# Fitting a nanobody to a putative chorismate pyruvate-lyase

Aromatic and aliphatic side chains lie among acidic and basic ones at this site on a putative chorismate pyruvate-lyase from Methylopumilus. A binder has to cover the greasy parts without stranding the charges between them. The structures and binding effects described here were all predicted by computation, not measured.

Target sequence: MSWLLSPPVQGNKLSWLMEEGSLTERLKKEFDDVKVEVVYEGAYLLDKSFYMREVFLKSNDSPKVFARTLVKKEDLQEVWSSLKNLGDQSLATILFNSPEIKKISVFYKELFLDDSIFAHINALSPIHQKSLWARRSSWEKQGTYLELLEIFL

Starting nanobody: QVQLQESGGGSVQAGGSLKLSCAASGRSLSLYDMGWFRQAPGQDREFVATILMVGMEFYADSVKGRFTISRDNAKNTGYLQMNSLKPEDTAVYYCAASDDFGDFTVESVDYWGQGTQVTVSS

Computed backbone of the complex, before any changes:
Amino acid sequence: MSWLLSPPVQGNKLSWLMEEGSLTERLKKEFDDVKVEVVYEGAYLLDKSFYMREVFLKSNDSPKVFARTLVKKEDLQEVWSSLKNLGDQSLATILFNSPEIKKISVFYKELFLDDSIFAHINALSPIHQKSLWARRSSWEKQGTYLELLEIFL
Amino acid sequence: QVQLQESGGGSVQAGGSLKLSCAASGRSLSLYDMGWFRQAPGQDREFVATILMVGMEFYADSVKGRFTISRDNAKNTGYLQMNSLKPEDTAVYYCAASDDFGDFTVESVDYWGQGTQVTVSS
Repeated sequence: MSWLLSPPVQGNKLSWLMEEGSLTERLKKEFDDVKVEVVYEGAYLLDKSFYMREVFLKSNDSPKVFARTLVKKEDLQEVWSSLKNLGDQSLATILFNSPEIKKISVFYKELFLDDSIFAHINALSPIHQKSLWARRSSWEKQGTYLELLEIFL
Repeated sequence: QVQLQESGGGSVQAGGSLKLSCAASGRSLSLYDMGWFRQAPGQDREFVATILMVGMEFYADSVKGRFTISRDNAKNTGYLQMNSLKPEDTAVYYCAASDDFGDFTVESVDYWGQGTQVTVSS
């Protein structure tokens, strides 16, 4: 199954996938004790000129969202430099509080165990669901780009 | 299903250039990450470059600054512009497409082309 412009789902699942605002703020409204757990921050192995950050958004230690961020290391020095100081804060604090940052695309996919990112997450935190929905978006600032993958657990 | 067909391979002297094309049929490439791998005799197939659905590009260290990946969604075709070619670039080049995110590996590729030979003589 390829990436889709619109997810073929209904109800609450659709509402979450189609959330146009901050997923972190929405999680905080609907769940208690929402925290960001950084599980990886460093070079992307496929291309070491890229920086990768992987997090779980958790409620009461229960993972709700897995997120992966990719951006060029050279862009961290200026345009995306706020990422270096993010720590355990949500990426949403950067993306939705800066009017010069624009979402330029978004795609959706249902993931199964034979998807490499599903297997990757399962190794970090066991997945009990048969499948997961993913949202993949690209963000632009001053002619540079950030790629964001969000997987709903 | 996506079918991929490479073209543009051939022989060139070191320092020369070639542009490979990968024509897709069956489905739109705009819904896949696409890329190029290469395989020299007696070696494993190795990653060369990928362009994500959203346009972000990744390159192997060995080709950075010399190769440029691109695609034209209207023509359903991907490209690999190869400049400053070296004898070490001699290989069969394979077009690849995947709907797997971020880990463009031989194991994650869903569709392969048949390959096109690139030969760089010194």

Residues are numbered sequentially along each chain, not by an antibody scheme. Every variant was built on, and compared with, the best design so far.

## 1. G102D

The binder's Gly102, in CDR3, made a backbone hydrogen bond to target Tyr44. Aspartate here was expected to hurt binding, and the mutation was dropped. The variant could not be placed reliably on the target, so one can only guess that the loop needed glycine's small size or flexibility.

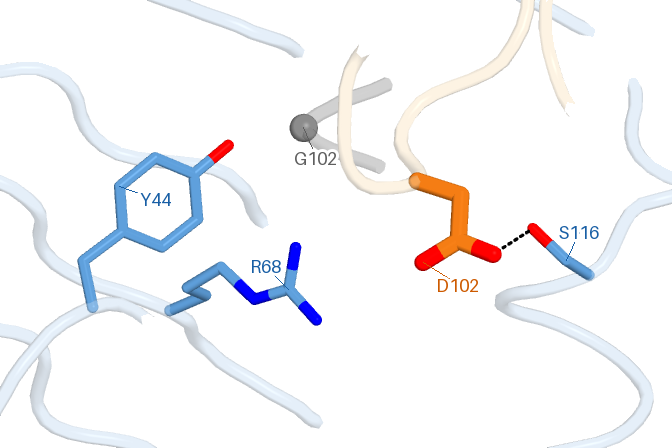
G102D beside target Tyr44, Arg68 and Ser116, with the old residue gray, the new one orange and the target blue. These views use one predicted model apiece and draw its polar contacts as dashes; only those that persist from model to model count as bonds in the text.

## 2. D100Q

Asp100 in CDR3 hydrogen-bonded to target Ser116 and sat against the like-charged Asp115. Predicted binding was essentially unchanged, so aspartate stayed. Glutamine kept only the bond to the Ser116 backbone, and relief from repulsion may have offset the lost contacts.

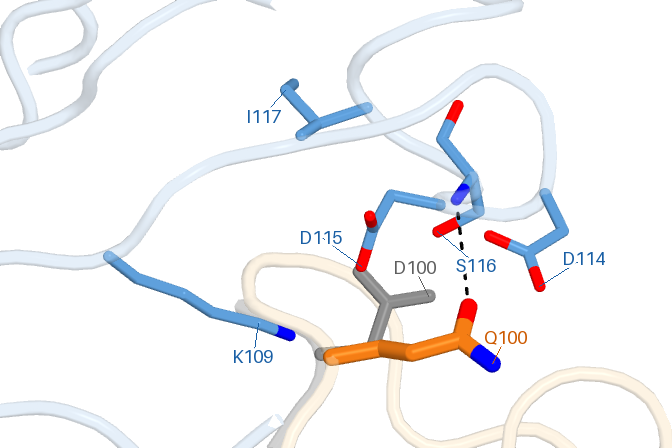
D100Q near target Lys109, Asp115 and Ser116.

## 3. F101L

Phe101 in CDR3 lay against target Trp3, Arg68, Arg136, Glu147 and Leu149. Leucine was expected to make little difference and was not kept. It traded Arg68 and Glu147 for Ile117, suggesting that an aliphatic group could fill this pocket about as well as a plain ring.

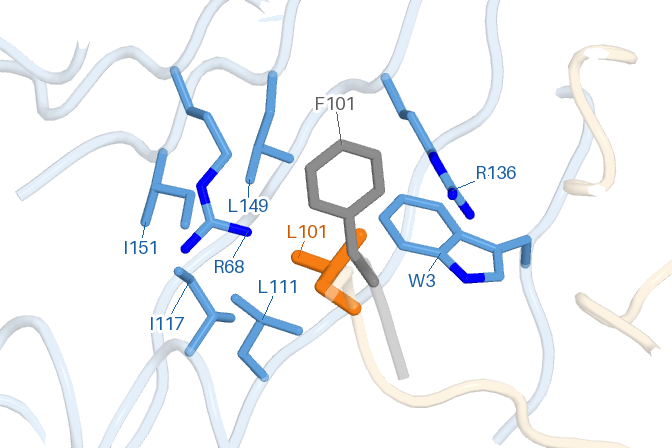
L101 replacing F101 among target Trp3, Ile117, Arg136 and Leu149.

## 4. F58R

In CDR2, Phe58 covered target Tyr44, Leu46, Asp47 and Phe50. The arginine variant was expected to be a much weaker binder and was discarded. No trustworthy model of its complex emerged. Despite the nearby Asp47, a charge probably suited this largely hydrophobic patch poorly.

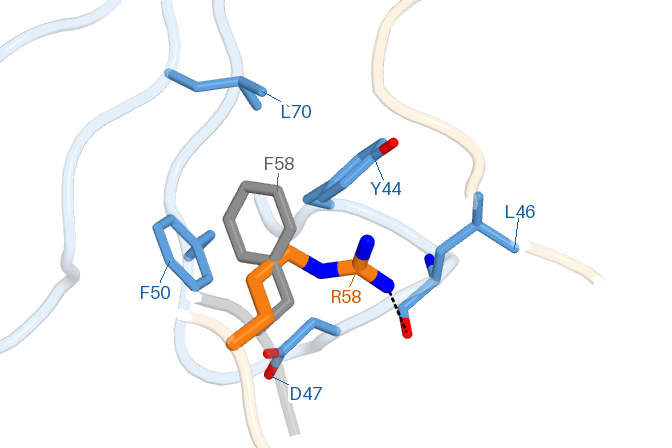
F58R by target Tyr44, Leu46, Asp47 and Phe50.

## 5. F58N

The same binder phenylalanine, resting on the patch around target Tyr44 and Phe50, became asparagine. A large loss of binding was predicted, and phenylalanine remained. The binding geometry was again uncertain, but a short, neutral amide faring so badly suggested a need for nonpolar surface.

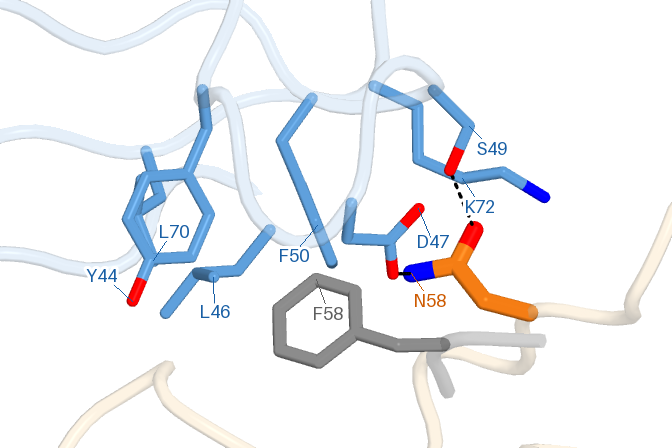
F58N with target Tyr44, Leu46, Asp47 and Phe50.

## 6. L31F + F104L

Leu31 in CDR1 grazed target Ser2 and Trp3, while Phe104 in CDR3 grazed target Leu46. The pair was expected neither to help nor to hurt, and was set aside. Phe31 reached target Leu5 and Leu104 stayed marginal, so both positions seemed peripheral to the hydrophobic packing.

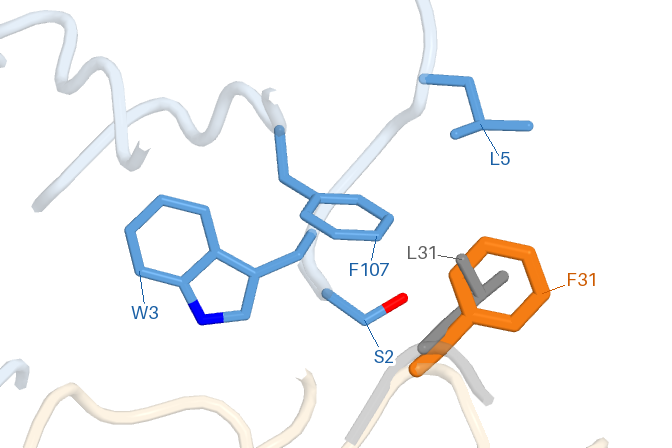
L31F near target Ser2, Trp3 and Leu5.

## 7. Y32T + D103E

The binder's Tyr32 rested on target Ser2, and its Asp103 formed a salt bridge with target Arg68 and a hydrogen bond to Ser116. Expected binding stayed level, and neither mutation was retained. Thr32 made no lasting contact, while Glu103 preserved the bridge, plausibly because it carried the same charge.

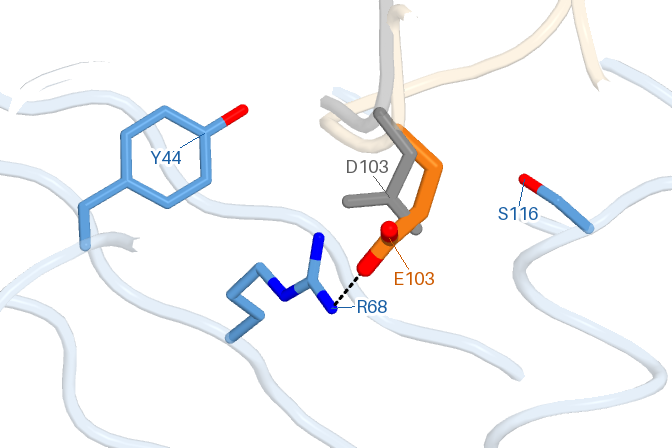
D103E with target Tyr44, Arg68 and Ser116.

## 8. F101Y

This mutation added a hydroxyl to the binder's Phe101, whose ring sat between target Trp3, Leu149, Arg68, Arg136 and Glu147. It was expected to help, and the variant became the best design so far. Tyr101 stayed in the pocket, reached Ile117 and hydrogen-bonded to Glu147. Satisfying that carboxylate while keeping the ring's packing was the likely benefit, even though binder Asp103 lost its salt bridge to target Arg68.

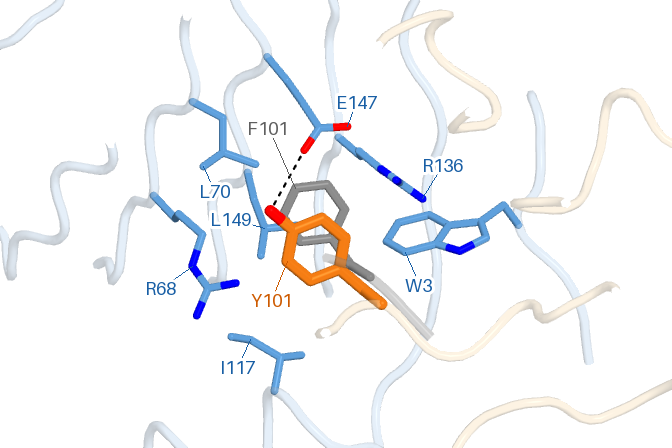
F101Y among target Trp3, Arg68, Ile117, Arg136, Glu147 and Leu149.

## 9. Y59K

Tyr59 in CDR2 bonded to target Asp47 through its backbone. Lysine left predicted binding where it was and was not adopted. The same hydrogen bond persisted, as one would expect of a main-chain contact, and no salt bridge appeared.

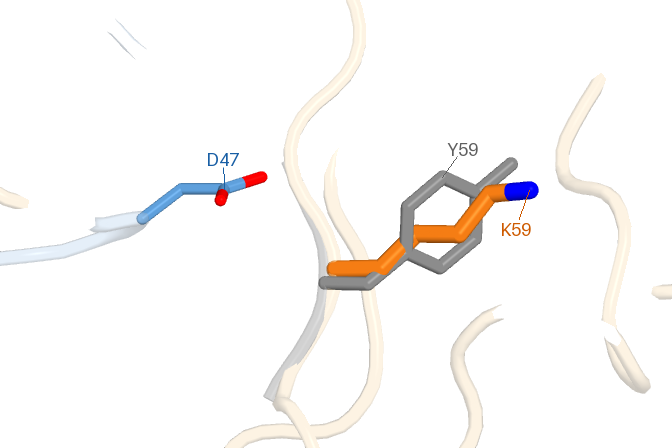
Y59K next to target Asp47.

## 10. Y32H + V54N

The binder's Tyr32 now only brushed target Ser2, while its Val54 lay on target Phe107, Arg136, Ser138 and Glu147. This variant was expected to bind about as well as its parent, which was retained. His32 hydrogen-bonded to Ser2, and Asn54 to Ser138 and Glu147. Those bonds may merely have compensated for lost packing on Phe107 and Arg136.

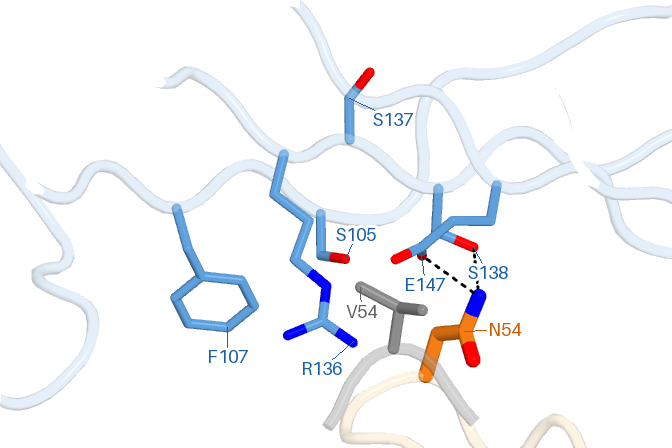
V54N near target Phe107, Arg136, Ser138 and Glu147.

## 11. R27W + F58W

Arg27 in CDR1 hydrogen-bonded to target Ser2, and binder Phe58 covered target Tyr44, Leu46, Asp47 and Phe50. A weaker binder was expected, and both mutations were dropped. Trp27 found no steady partner, Trp58 missed Leu46, and binder Tyr59 lost its bond to Asp47. The larger ring may have displaced CDR2, though either mutation could have been responsible.

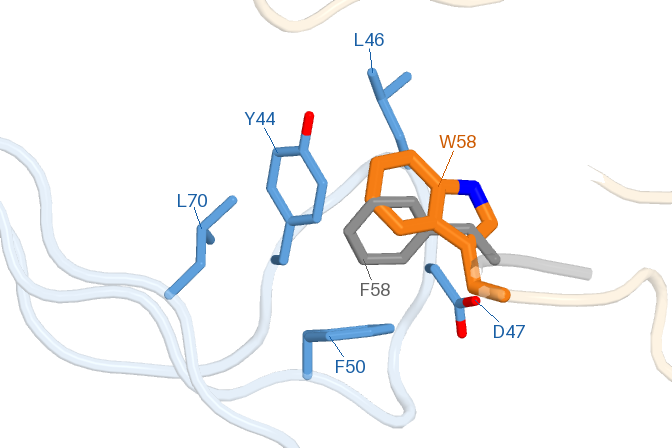
F58W against target Tyr44, Leu46, Asp47 and Phe50.

## 12. L31D + F58M

The binder's Leu31 lightly touched target Trp3 and Phe107, and its Phe58 still occupied the patch around target Tyr44 and Phe50. The variant was expected to be a stronger binder, so both mutations were carried forward alongside F101Y. Asp31 only skimmed Ser2 and Trp3, while Met58 lay on Tyr44, Asp47 and Phe50. A flexible nonpolar chain may have fitted the patch well, or aspartate may have suited an exposed edge; their effects were not separated.

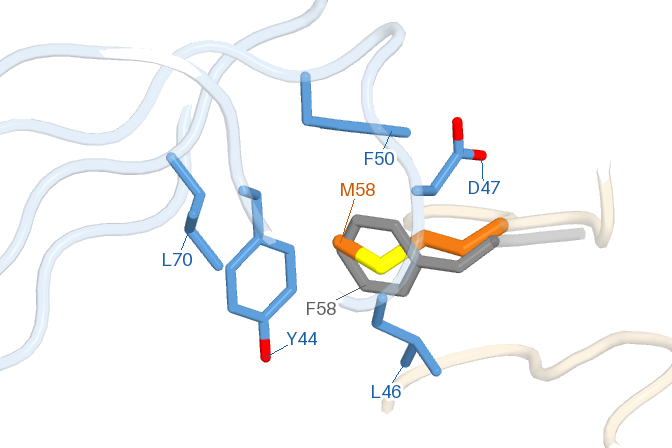
F58M by target Tyr44, Leu46, Asp47 and Phe50.

## 13. L52F + G102E

Leu52 in CDR2 made slight contact with target Arg136 and Glu147, and binder Gly102 held its backbone bond to target Tyr44. Together the mutations were expected to hurt badly, and they were rejected. Yet Phe52 met Glu147, and Glu102 kept the backbone bond while adding a salt bridge to target Arg68. These contacts did not explain the loss. Strain from replacing glycine would fit G102D too, but Phe52 could also have contributed.

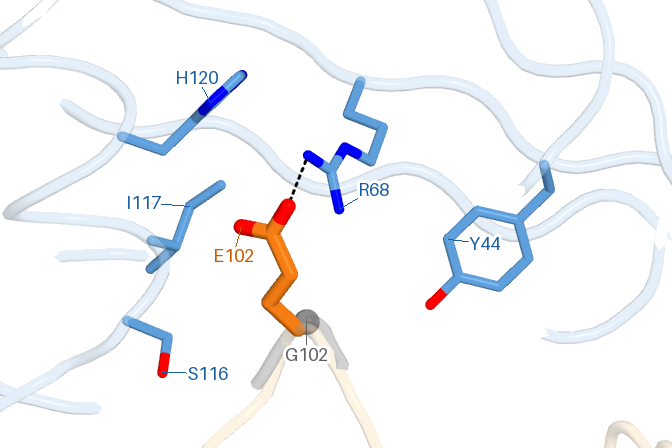
G102E near target Tyr44, Arg68 and Ser116.

## 14. D99N

Asp99 in CDR3 touched target Ser2, made backbone hydrogen bonds to Trp3 and Lys109, and formed a salt bridge with that lysine. No real change in binding was predicted, so aspartate was kept. Asn99 lost the bridge but held the backbone bonds and touched target Met1, suggesting that the charge mattered little here.

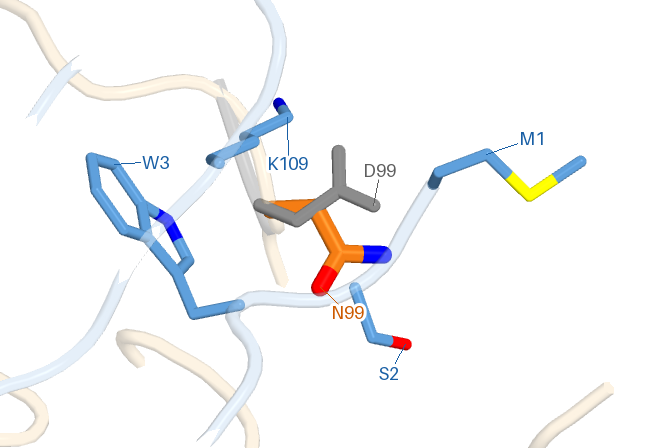
D99N with target Met1, Ser2, Trp3 and Lys109.

## 15. D33Q

Asp33 in CDR1 formed a salt bridge with target Arg136. Glutamine was expected to weaken binding and was not taken forward. It made no stable contact, and binder Met53 slipped off target Trp3. This bridge probably mattered more than that of Asp99 because Arg136 bordered the pocket holding binder Tyr101.

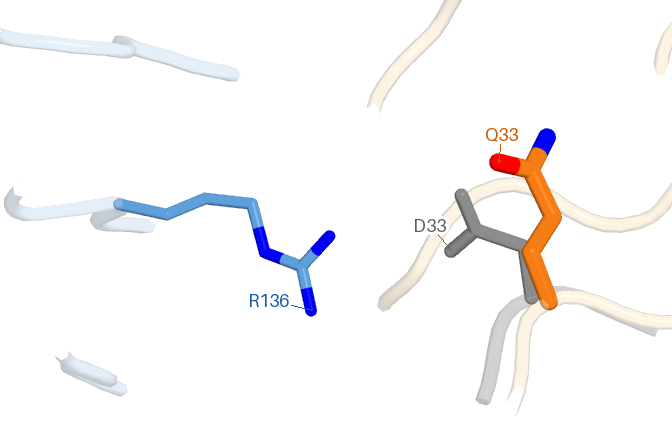
D33Q opposite target Arg136.

## 16. Y32H

By now the binder's Tyr32 had no persistent contact with the target. Histidine, this time alone, was expected to help, giving a new best design so far. His32 itself only grazed target Ser2, but neighboring Asp31 settled onto Ser2 and Trp3 and hydrogen-bonded to Ser2, as binder Arg27 ceased to. The benefit may have been indirect and dependent on Asp31, which was absent from the earlier variant with histidine.

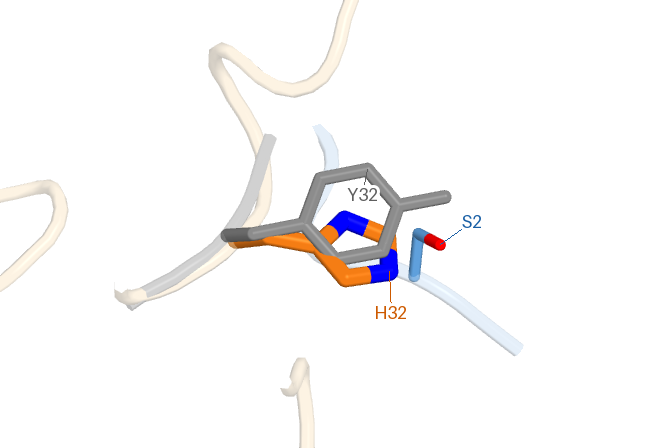
Y32H beside target Ser2.

## 17. Y101F

The binder's Tyr101 lay on target Trp3, Arg68, Ile117, Arg136 and Leu149 and hydrogen-bonded to Glu147. Removing its hydroxyl was expected to give a weaker binder, so tyrosine stayed. Phe101 lost that bond along with the Trp3 and Ile117 contacts, although binder Asp103 regained its bridge to Arg68. This reversal supported the inference that the hydroxyl helped seat the ring.

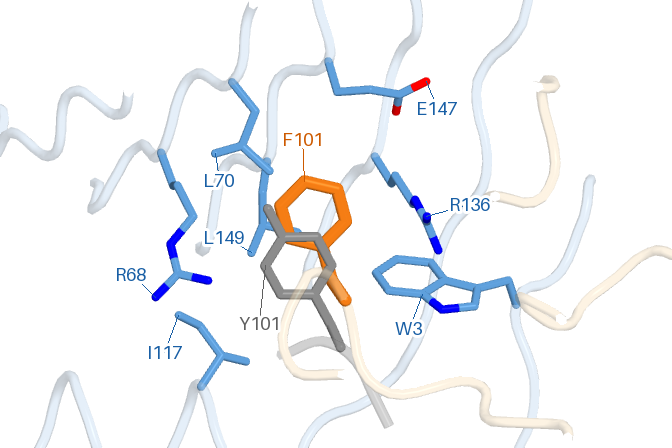
Y101F among target Trp3, Arg68, Ile117, Arg136, Glu147 and Leu149.

## The final design

Variant 16 was the best overall, carrying L31D + Y32H + F58M + F101Y. It was expected to be a much stronger binder than the starting nanobody, and its interface was modelled with confidence.

Final sequence: QVQLQESGGGSVQAGGSLKLSCAASGRSLSDHDMGWFRQAPGQDREFVATILMVGMEMYADSVKGRFTISRDNAKNTGYLQMNSLKPEDTAVYYCAASDDYGDFTVESVDYWGQGTQVTVSS

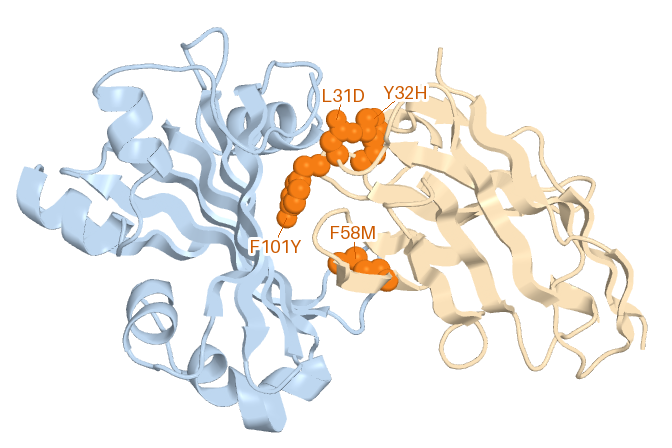
The final complex, with the target pale blue, the binder pale orange and the side chains from L31D, Y32H, F58M and F101Y as orange spheres.

## What this target wants

The predictions favored tyrosine at binder position 101, packing against target Trp3, Ile117 and Leu149 and hydrogen-bonding to Glu147. Beside it they favored an acid at binder position 33, paired with target Arg136. Binder position 58 called for a moderately sized nonpolar side chain over target Tyr44 and Phe50: phenylalanine served, and methionine came with a predicted gain when joined by Asp31. The binder's Met53, Val54 and Met56 supplied further packing around target Phe107 and Tyr145, though the methionines were never varied. Near the target's N-terminus, the binder's Asp31 with His32 was the preferred arrangement.

The predictions argued against arginine or asparagine at binder position 58, and less clearly against tryptophan. They also disfavored neutralizing binder Asp33 or replacing Gly102 with an acid. Binder positions 59, 99 and 100 tolerated the mutations tried, probably because their backbone-mediated bonds survived. Salt bridges to target Arg68 appeared in variants expected to bind more weakly, so an extra charge pair was not in itself a sign of a better design.